Biochemist: The target is a DNA-binding helix-turn-helix protein from Ruminococcus, possibly just one domain of it: MTDKYKYPNIEAERVRHNMSQDDLSKKLGTGRKTYYNWLDTGNIPVPALMSLAEMFDCSVDYLLGKTRNPAPYPKV

The starting binder is a nanobody, numbered sequentially along its chain: QVQLQESGGGLVQPGGSLRLSCAASGDISSIILLGWYRQSPGKQRELVATITSNDVPNHVYSVKGRFTISRENAKNAWYLQMNSLKPEDTGVYYCHAYSDDRTHSWGQGTQVTVSS

Co-folded model of the target and the binder:
Amino acid sequence: MTDKYKYPNIEAERVRHNMSQDDLSKKLGTGRKTYYNWLDTGNIPVPALMSLAEMFDCSVDYLLGKTRNPAPYPKV
Amino acid sequence: QVQLQESGGGLVQPGGSLRLSCAASGDISSIILLGWYRQSPGKQRELVATITSNDVPNHVYSVKGRFTISRENAKNAWYLQMNSLKPEDTGVYYCHAYSDDRTHSWGQGTQVTVSS
Repeated sequence: MTDKYKYPNIEAERVRHNMSQDDLSKKLGTGRKTYYNWLDTGNIPVPALMSLAEMFDCSVDYLLGKTRNPAPYPKV
Repeated sequence: QVQLQESGGGLVQPGGSLRLSCAASGDISSIILLGWYRQSPGKQRELVATITSNDVPNHVYSVKGRFTISRENAKNAWYLQMNSLKPEDTGVYYCHAYSDDRTHSWGQGTQVTVSS
């Protein structure tokens, strides 16, 4: 393999929203090292995924790489 | 590897329009985000607009309503339609691709000059 992180779409959304990894980590209520570990291991907490989906206005499936379509879920 | 080539820059009067084009070649199936950046003299390169592989655009506030990013999948080409151009839009415009291996690819840049 490669040195790819588990979730390239999370990093793509961070980049297109012009955010540093430190900026995003702070908005998620965590540290940059923890954020890196989530991407490295794939073990991201559900609350963090939900926060990312809301912040980037996209679906969790897109953030996890299950689809190329970022369309958000209908809001409840 | 992804190779990008810009075209469409030039000299235009304030209020005028230009359409920039970016042609991509190489491993284009790996591209997940395409953007346009610009660099004005003496400043850092700054983001202008992005579009995802599923055609979701985003524009920075300073160009919203004036610039439109779009893409044409059949031609592996992406465009920046620039309307109502202002002198502060002057700079070198670069197309950009972000790939699923976190690789960034850049074009060589095309000059846009807005001057009366």

How does it sit?

Structural biologist: All structures and binding effects here are computed predictions, not laboratory measurements. The binder's I32 and L33, in CDR1, rest on a target helix at P8, A12, V15 and R16. CDR2 gathers around the target's R16 and reaches its loop residues R68 and P70. In CDR3, Y98 lies against the target's E11 and V15, D100 forms a salt bridge with its K4, and R102 leans on its Y5.

Biochemist: Does mutating the binder with I32W and P57Y hurt binding?

Structural biologist: Yes, it is predicted to hurt. I32 fits against the target's P8 and A12, while P57 only grazes its R16. The variant has no reliable pose. Tryptophan may be too bulky there, though losing proline could also reshape CDR2.

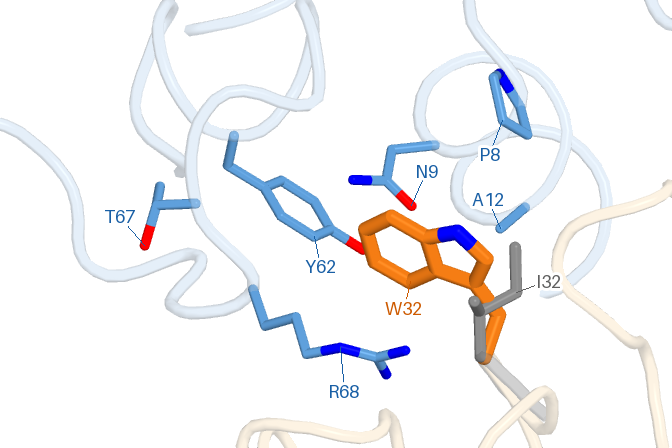
I32W near the target's P8 and A12, with the old side chain gray, the new one orange and target residues blue. Throughout, dashed lines are the polar contacts of just the one model drawn; some don't hold up in repeat predictions, and the text doesn't count them.

Biochemist: Do T52G and S53N in CDR2 do anything to binding at all?

Structural biologist: Yes, they weaken predicted binding. T52 lies against the target's R16, and S53 has no lasting contact. Glycine removes a side chain and may loosen the loop, but with two mutations and an uncertain pose, that is conjecture.

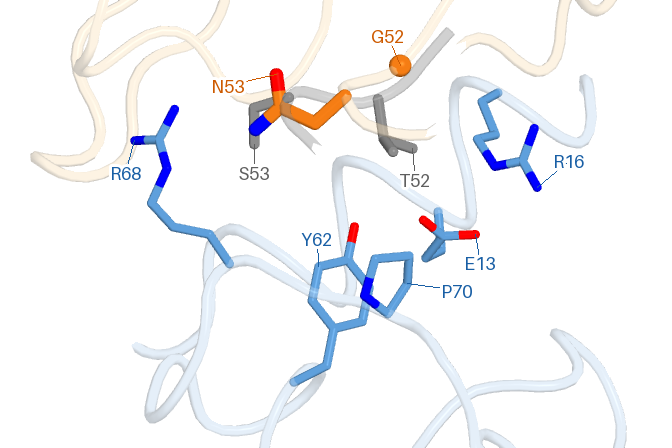
T52G and S53N with the target's E13, R16 and Y62.

Biochemist: Is the Y98E, D101H variant a stronger binder?

Structural biologist: No, it is predicted to be weaker, and its placement is unclear. D101 has no regular partner, but Y98 covers the target's E11 and V15. Glutamate would trade that ring for a negative charge beside another, a plausible cause.

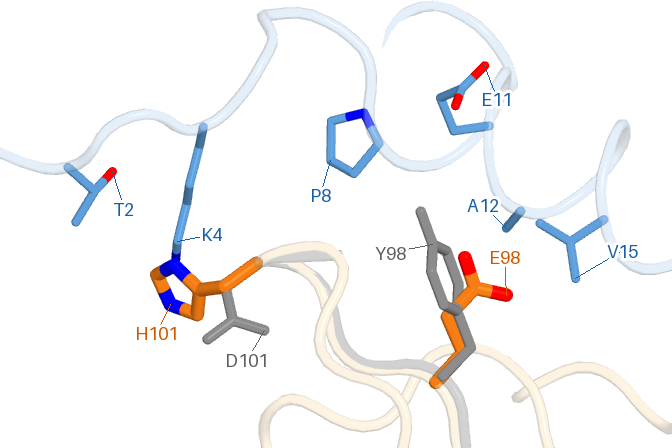
Y98E and D101H with the target's K4, E11 and V15.

Biochemist: Does the S29D, S30Y variant retain less affinity than the best design so far, still the starting one?

Structural biologist: No, it is predicted to hold much more, so both mutations carry forward. Neither CDR1 serine has a steady contact. Now Y30 lies against the target's K4 and D29 brushes it, and a ring and an acid both suit lysine. The binder's V56 also gains the target's Y62 and R68. In CDR3, D100 loses its salt bridge but gains the target's Y5, which R102 leaves. I can't split the credit between the mutations.

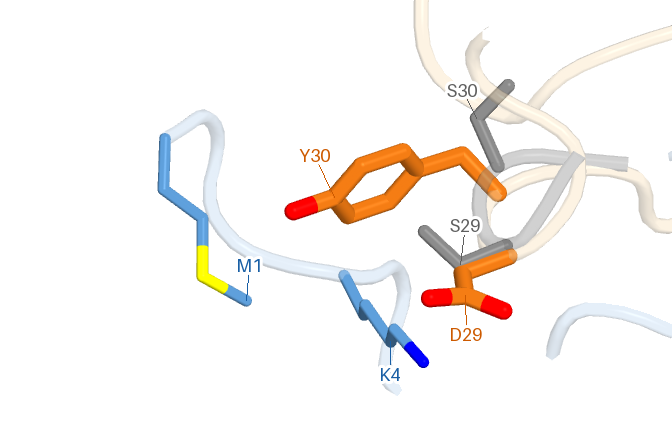
S29D and S30Y with the target's M1 and K4.

Biochemist: I'm thinking about I32E with N54D on that new design. Worth it?

Structural biologist: Probably not; binding is predicted to fall sharply, with no dependable pose. I32 rests on the target's P8, and N54 lightly touches its N9 and R68. A charge seems ill suited to the nonpolar proline ring, though N54D may contribute.

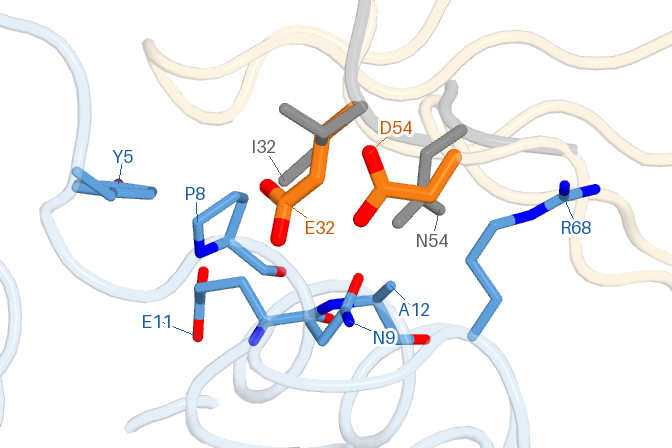
I32E and N54D with the target's P8, N9, E11 and R68.

Biochemist: Is T52N something I'd regret ordering, binding-wise?

Structural biologist: Probably; predicted binding gets much worse. T52 only skims the target's N9, A12 and Y62, and the variant can't be placed with confidence. Such light contacts don't explain the loss. Perhaps the branched threonine supports CDR2's shape in a way neither asparagine nor glycine can.

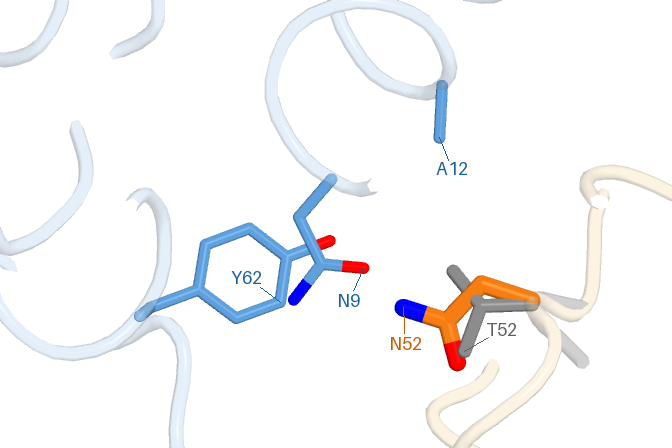
T52N with the target's N9, A12 and Y62.

Biochemist: Do D55G and D100E hurt binding?

Structural biologist: Yes, badly, in the prediction. D55 just reaches the target's R68, while D100 sits against its K4 and Y5, with a backbone hydrogen bond to Y5. Glycine could slacken CDR2, or the longer acid could disturb CDR3. No trustworthy pose emerges to tell us which.

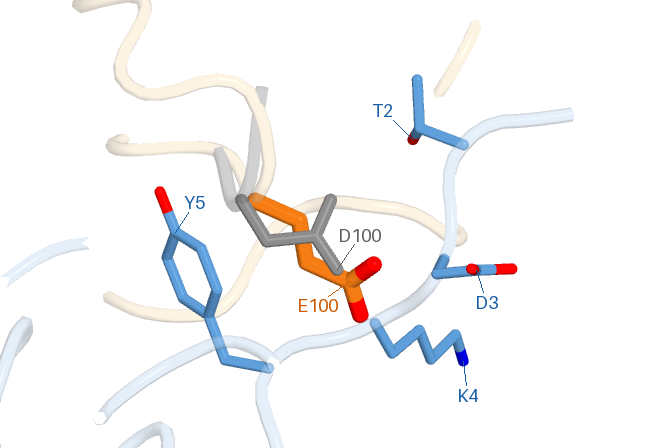
D100E with the target's T2, D3, K4 and Y5.

Biochemist: Do Y30S and I32V change binding at all?

Structural biologist: Yes, they are expected to weaken it greatly. Y30S removes the ring lying on the target's K4, and I32V shortens the side chain on its P8. Both could cost CDR1 contact surface, although the resulting pose is uncertain and neither mutation is isolated.

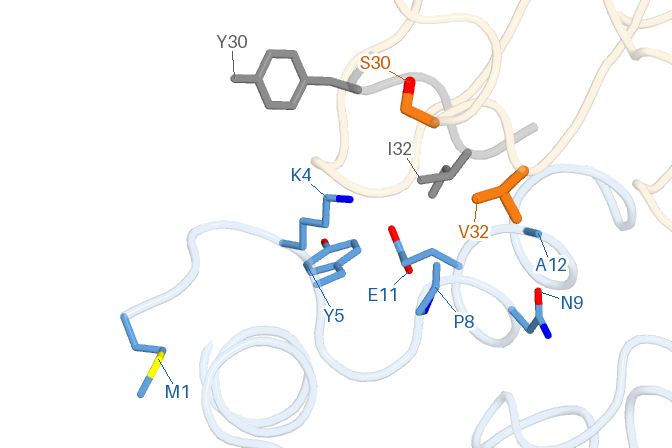
Y30S and I32V with the target's K4, Y5 and P8.

Biochemist: Is the R102E, T103R variant a stronger binder?

Structural biologist: Yes, it is predicted to be stronger, and it becomes the best design so far. R102 rests against the target's Y36, whereas E102 hydrogen bonds to its Y5 and Q21, both able to donate to a carboxylate. The binder's I32 also gains contact with the target's E11. Position 103 has no steady contact either way, so E102 is the likelier contributor, though the two change together.

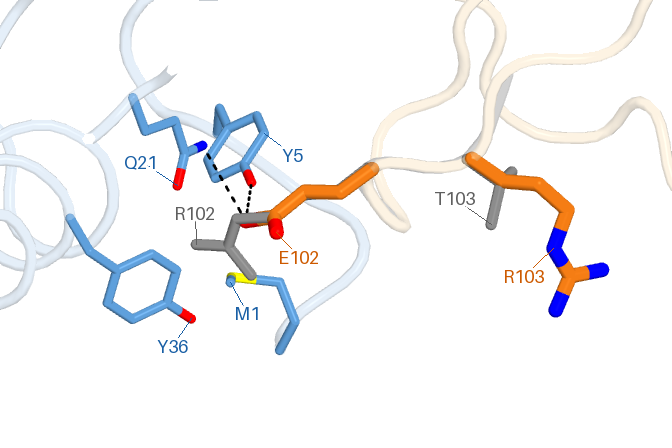
R102E and T103R with the target's Y5, Q21 and Y36.

Biochemist: Does adding V56F and N58M leave less affinity than that design has?

Structural biologist: Yes, far less is predicted. V56 nestles among the target's Y62, R68 and P70; phenylalanine keeps only P70 and picks up R16. M58 still touches the target's R16 but loses asparagine's hydrogen bond to it. The binder's I32 also leaves the target's Y5 and E11, suggesting that the bulkier CDR2 shifts the fit.

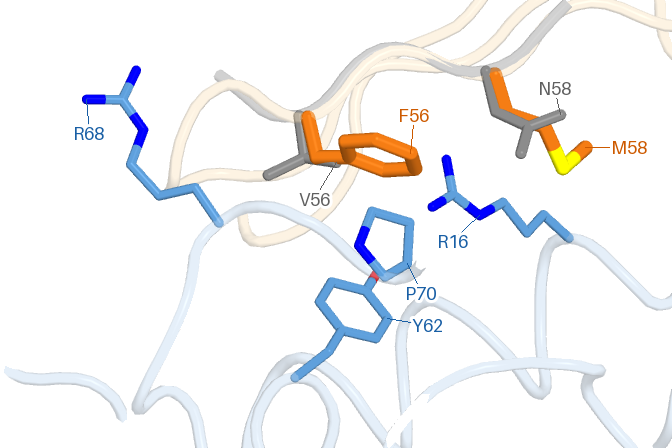
V56F and N58M with the target's R16, Y62, R68 and P70.

Biochemist: What about N58I by itself? Worth it?

Structural biologist: Probably not; a large fall in binding is predicted, with no convincing pose. N58 both lies against the target's R16 and hydrogen bonds to it. Isoleucine, like methionine, lacks the side-chain oxygen to accept that bond, so I infer that nonpolar contact isn't enough here.

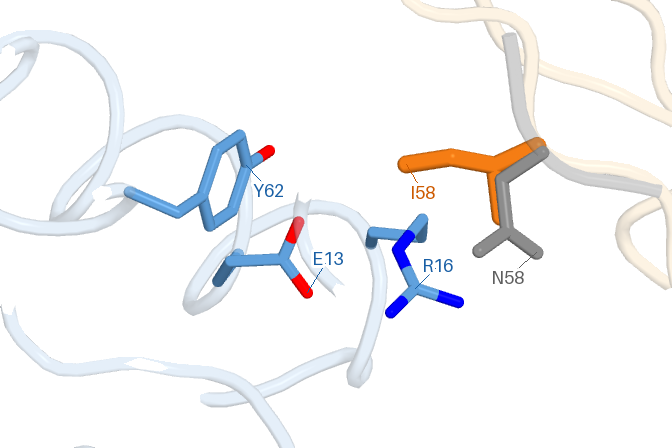
N58I with the target's E13, R16 and Y62.

Biochemist: Would I regret ordering Y98T?

Structural biologist: Probably; computed binding is much worse. Y98 now hydrogen bonds to the target's E11 and R14 while covering its V15. The variant's pose is unresolved, but threonine is presumably too short to do both. Like glutamate, it lacks the ring.

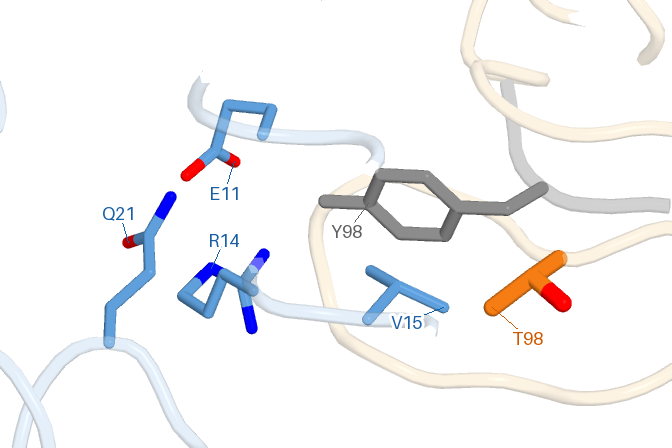
Y98T with the target's E11, R14 and V15.

Biochemist: Does I31A in CDR1 hurt binding?

Structural biologist: No, it is predicted to help, and it carries forward. I31 has no steady contact, and alanine merely brushes the target's T2, so the effect looks indirect. The binder's D100 gives up packing on the target's Y5 but gains its T2 and a backbone hydrogen bond to K4. E102 gains a salt bridge with the target's R32. The smaller side chain may let the neighboring loops settle differently.

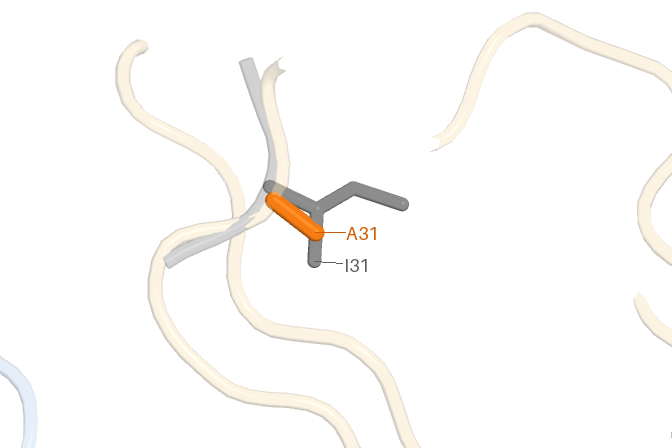
Close-up of the binder's I31A mutation.

Biochemist: Does D100E alone do anything to binding?

Structural biologist: Not really, it's predicted to be neutral, so D100 stays. Aspartate contacts the target's T2 and K4 but sits near the like-charged D3. Glutamate lies against the target's K4 and Y5, losing both that close approach and the backbone bond to K4, which may cancel out. This points toward D55G in the earlier pair, although the background has changed.

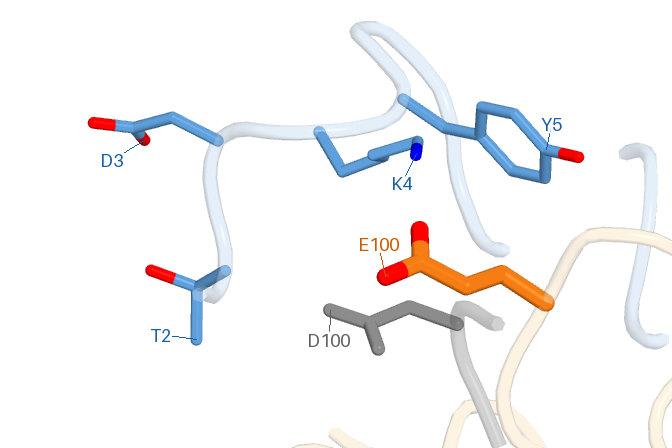
D100E with the target's T2, D3, K4 and Y5.

Biochemist: Is the D55E, V56Y variant a stronger binder?

Structural biologist: No, it is predicted to be far weaker. D55 makes a backbone hydrogen bond to the target's R68, while E55 has no lasting contact. Y56 keeps the target's P70 but loses Y62 and R68, as phenylalanine does. New contacts from the binder's N54 to R68 and E102 to Y5 don't compensate. A ring at 56 seems too large, though both rings come with a second mutation.

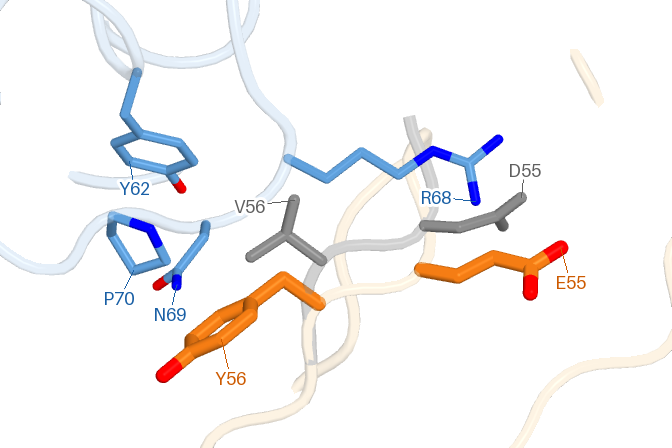
D55E and V56Y with the target's Y62, R68 and P70.

Biochemist: Does the N58D variant retain less affinity than the best design so far?

Structural biologist: Yes, the prediction is that it retains less. Aspartate stays against the target's R16, replacing asparagine's hydrogen bond with a salt bridge, and the binder's E102 adds packing on the target's Y5. Those contacts don't explain the drop. Possibly, stripping water from the charge costs more than the bridge returns.

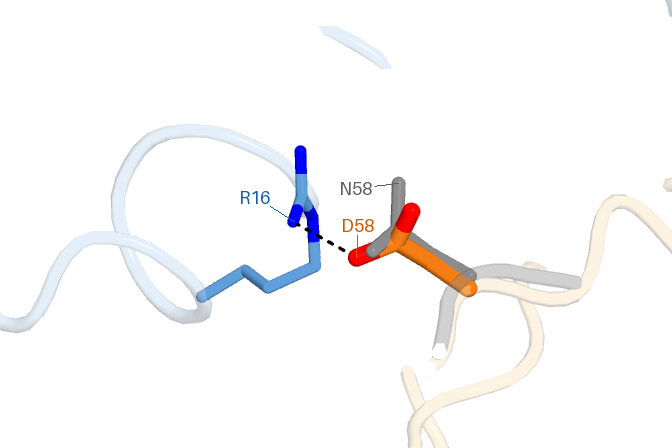
N58D with the target's R16.

Biochemist: Which design comes out best overall?

Structural biologist: The one carrying S29D, S30Y, I31A, R102E and T103R. It has a confidently modelled interface and is predicted to bind far better than the start: QVQLQESGGGLVQPGGSLRLSCAASGDIDYAILLGWYRQSPGKQRELVATITSNDVPNHVYSVKGRFTISRENAKNAWYLQMNSLKPEDTGVYYCHAYSDDERHSWGQGTQVTVSS

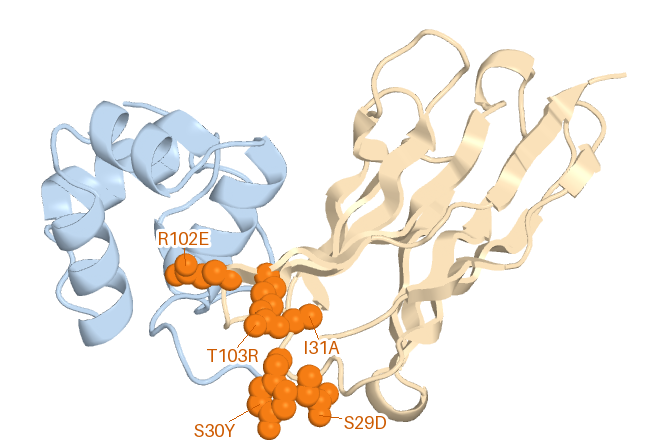
The whole final complex, with the target pale blue, the binder pale orange and side chains that differ from the start as orange spheres.

Biochemist: So what does this target want from a binder?

Structural biologist: The predictions favor medium-sized nonpolar side chains, the binder's I32 and L33, on the target helix from P8 to R16. They favor tyrosine at binder position 98, bonding to the target's E11 and R14 and covering V15 alongside the binder's H104. In CDR2, they favor a neutral asparagine at 58 for the target's R16, a compact valine at 56 for its Y62, R68 and P70, and keeping T52, N54 and D55, the last two bonding to R68 through the backbone.

Glutamate at binder position 102 suits the target's Y5, Q21 and R32, and either acid serves at 100. Alanine is preferred to isoleucine at 31, while D29 with Y30, and R103 with E102, are supported only as pairs.

The predictions disfavor removing the ring at 98, or putting a nonpolar residue or aspartate at 58. More tentatively, since these mutations come in pairs, they argue against rings at 56, bulk, charge or shortening at 32, and glycine at 52 or 55.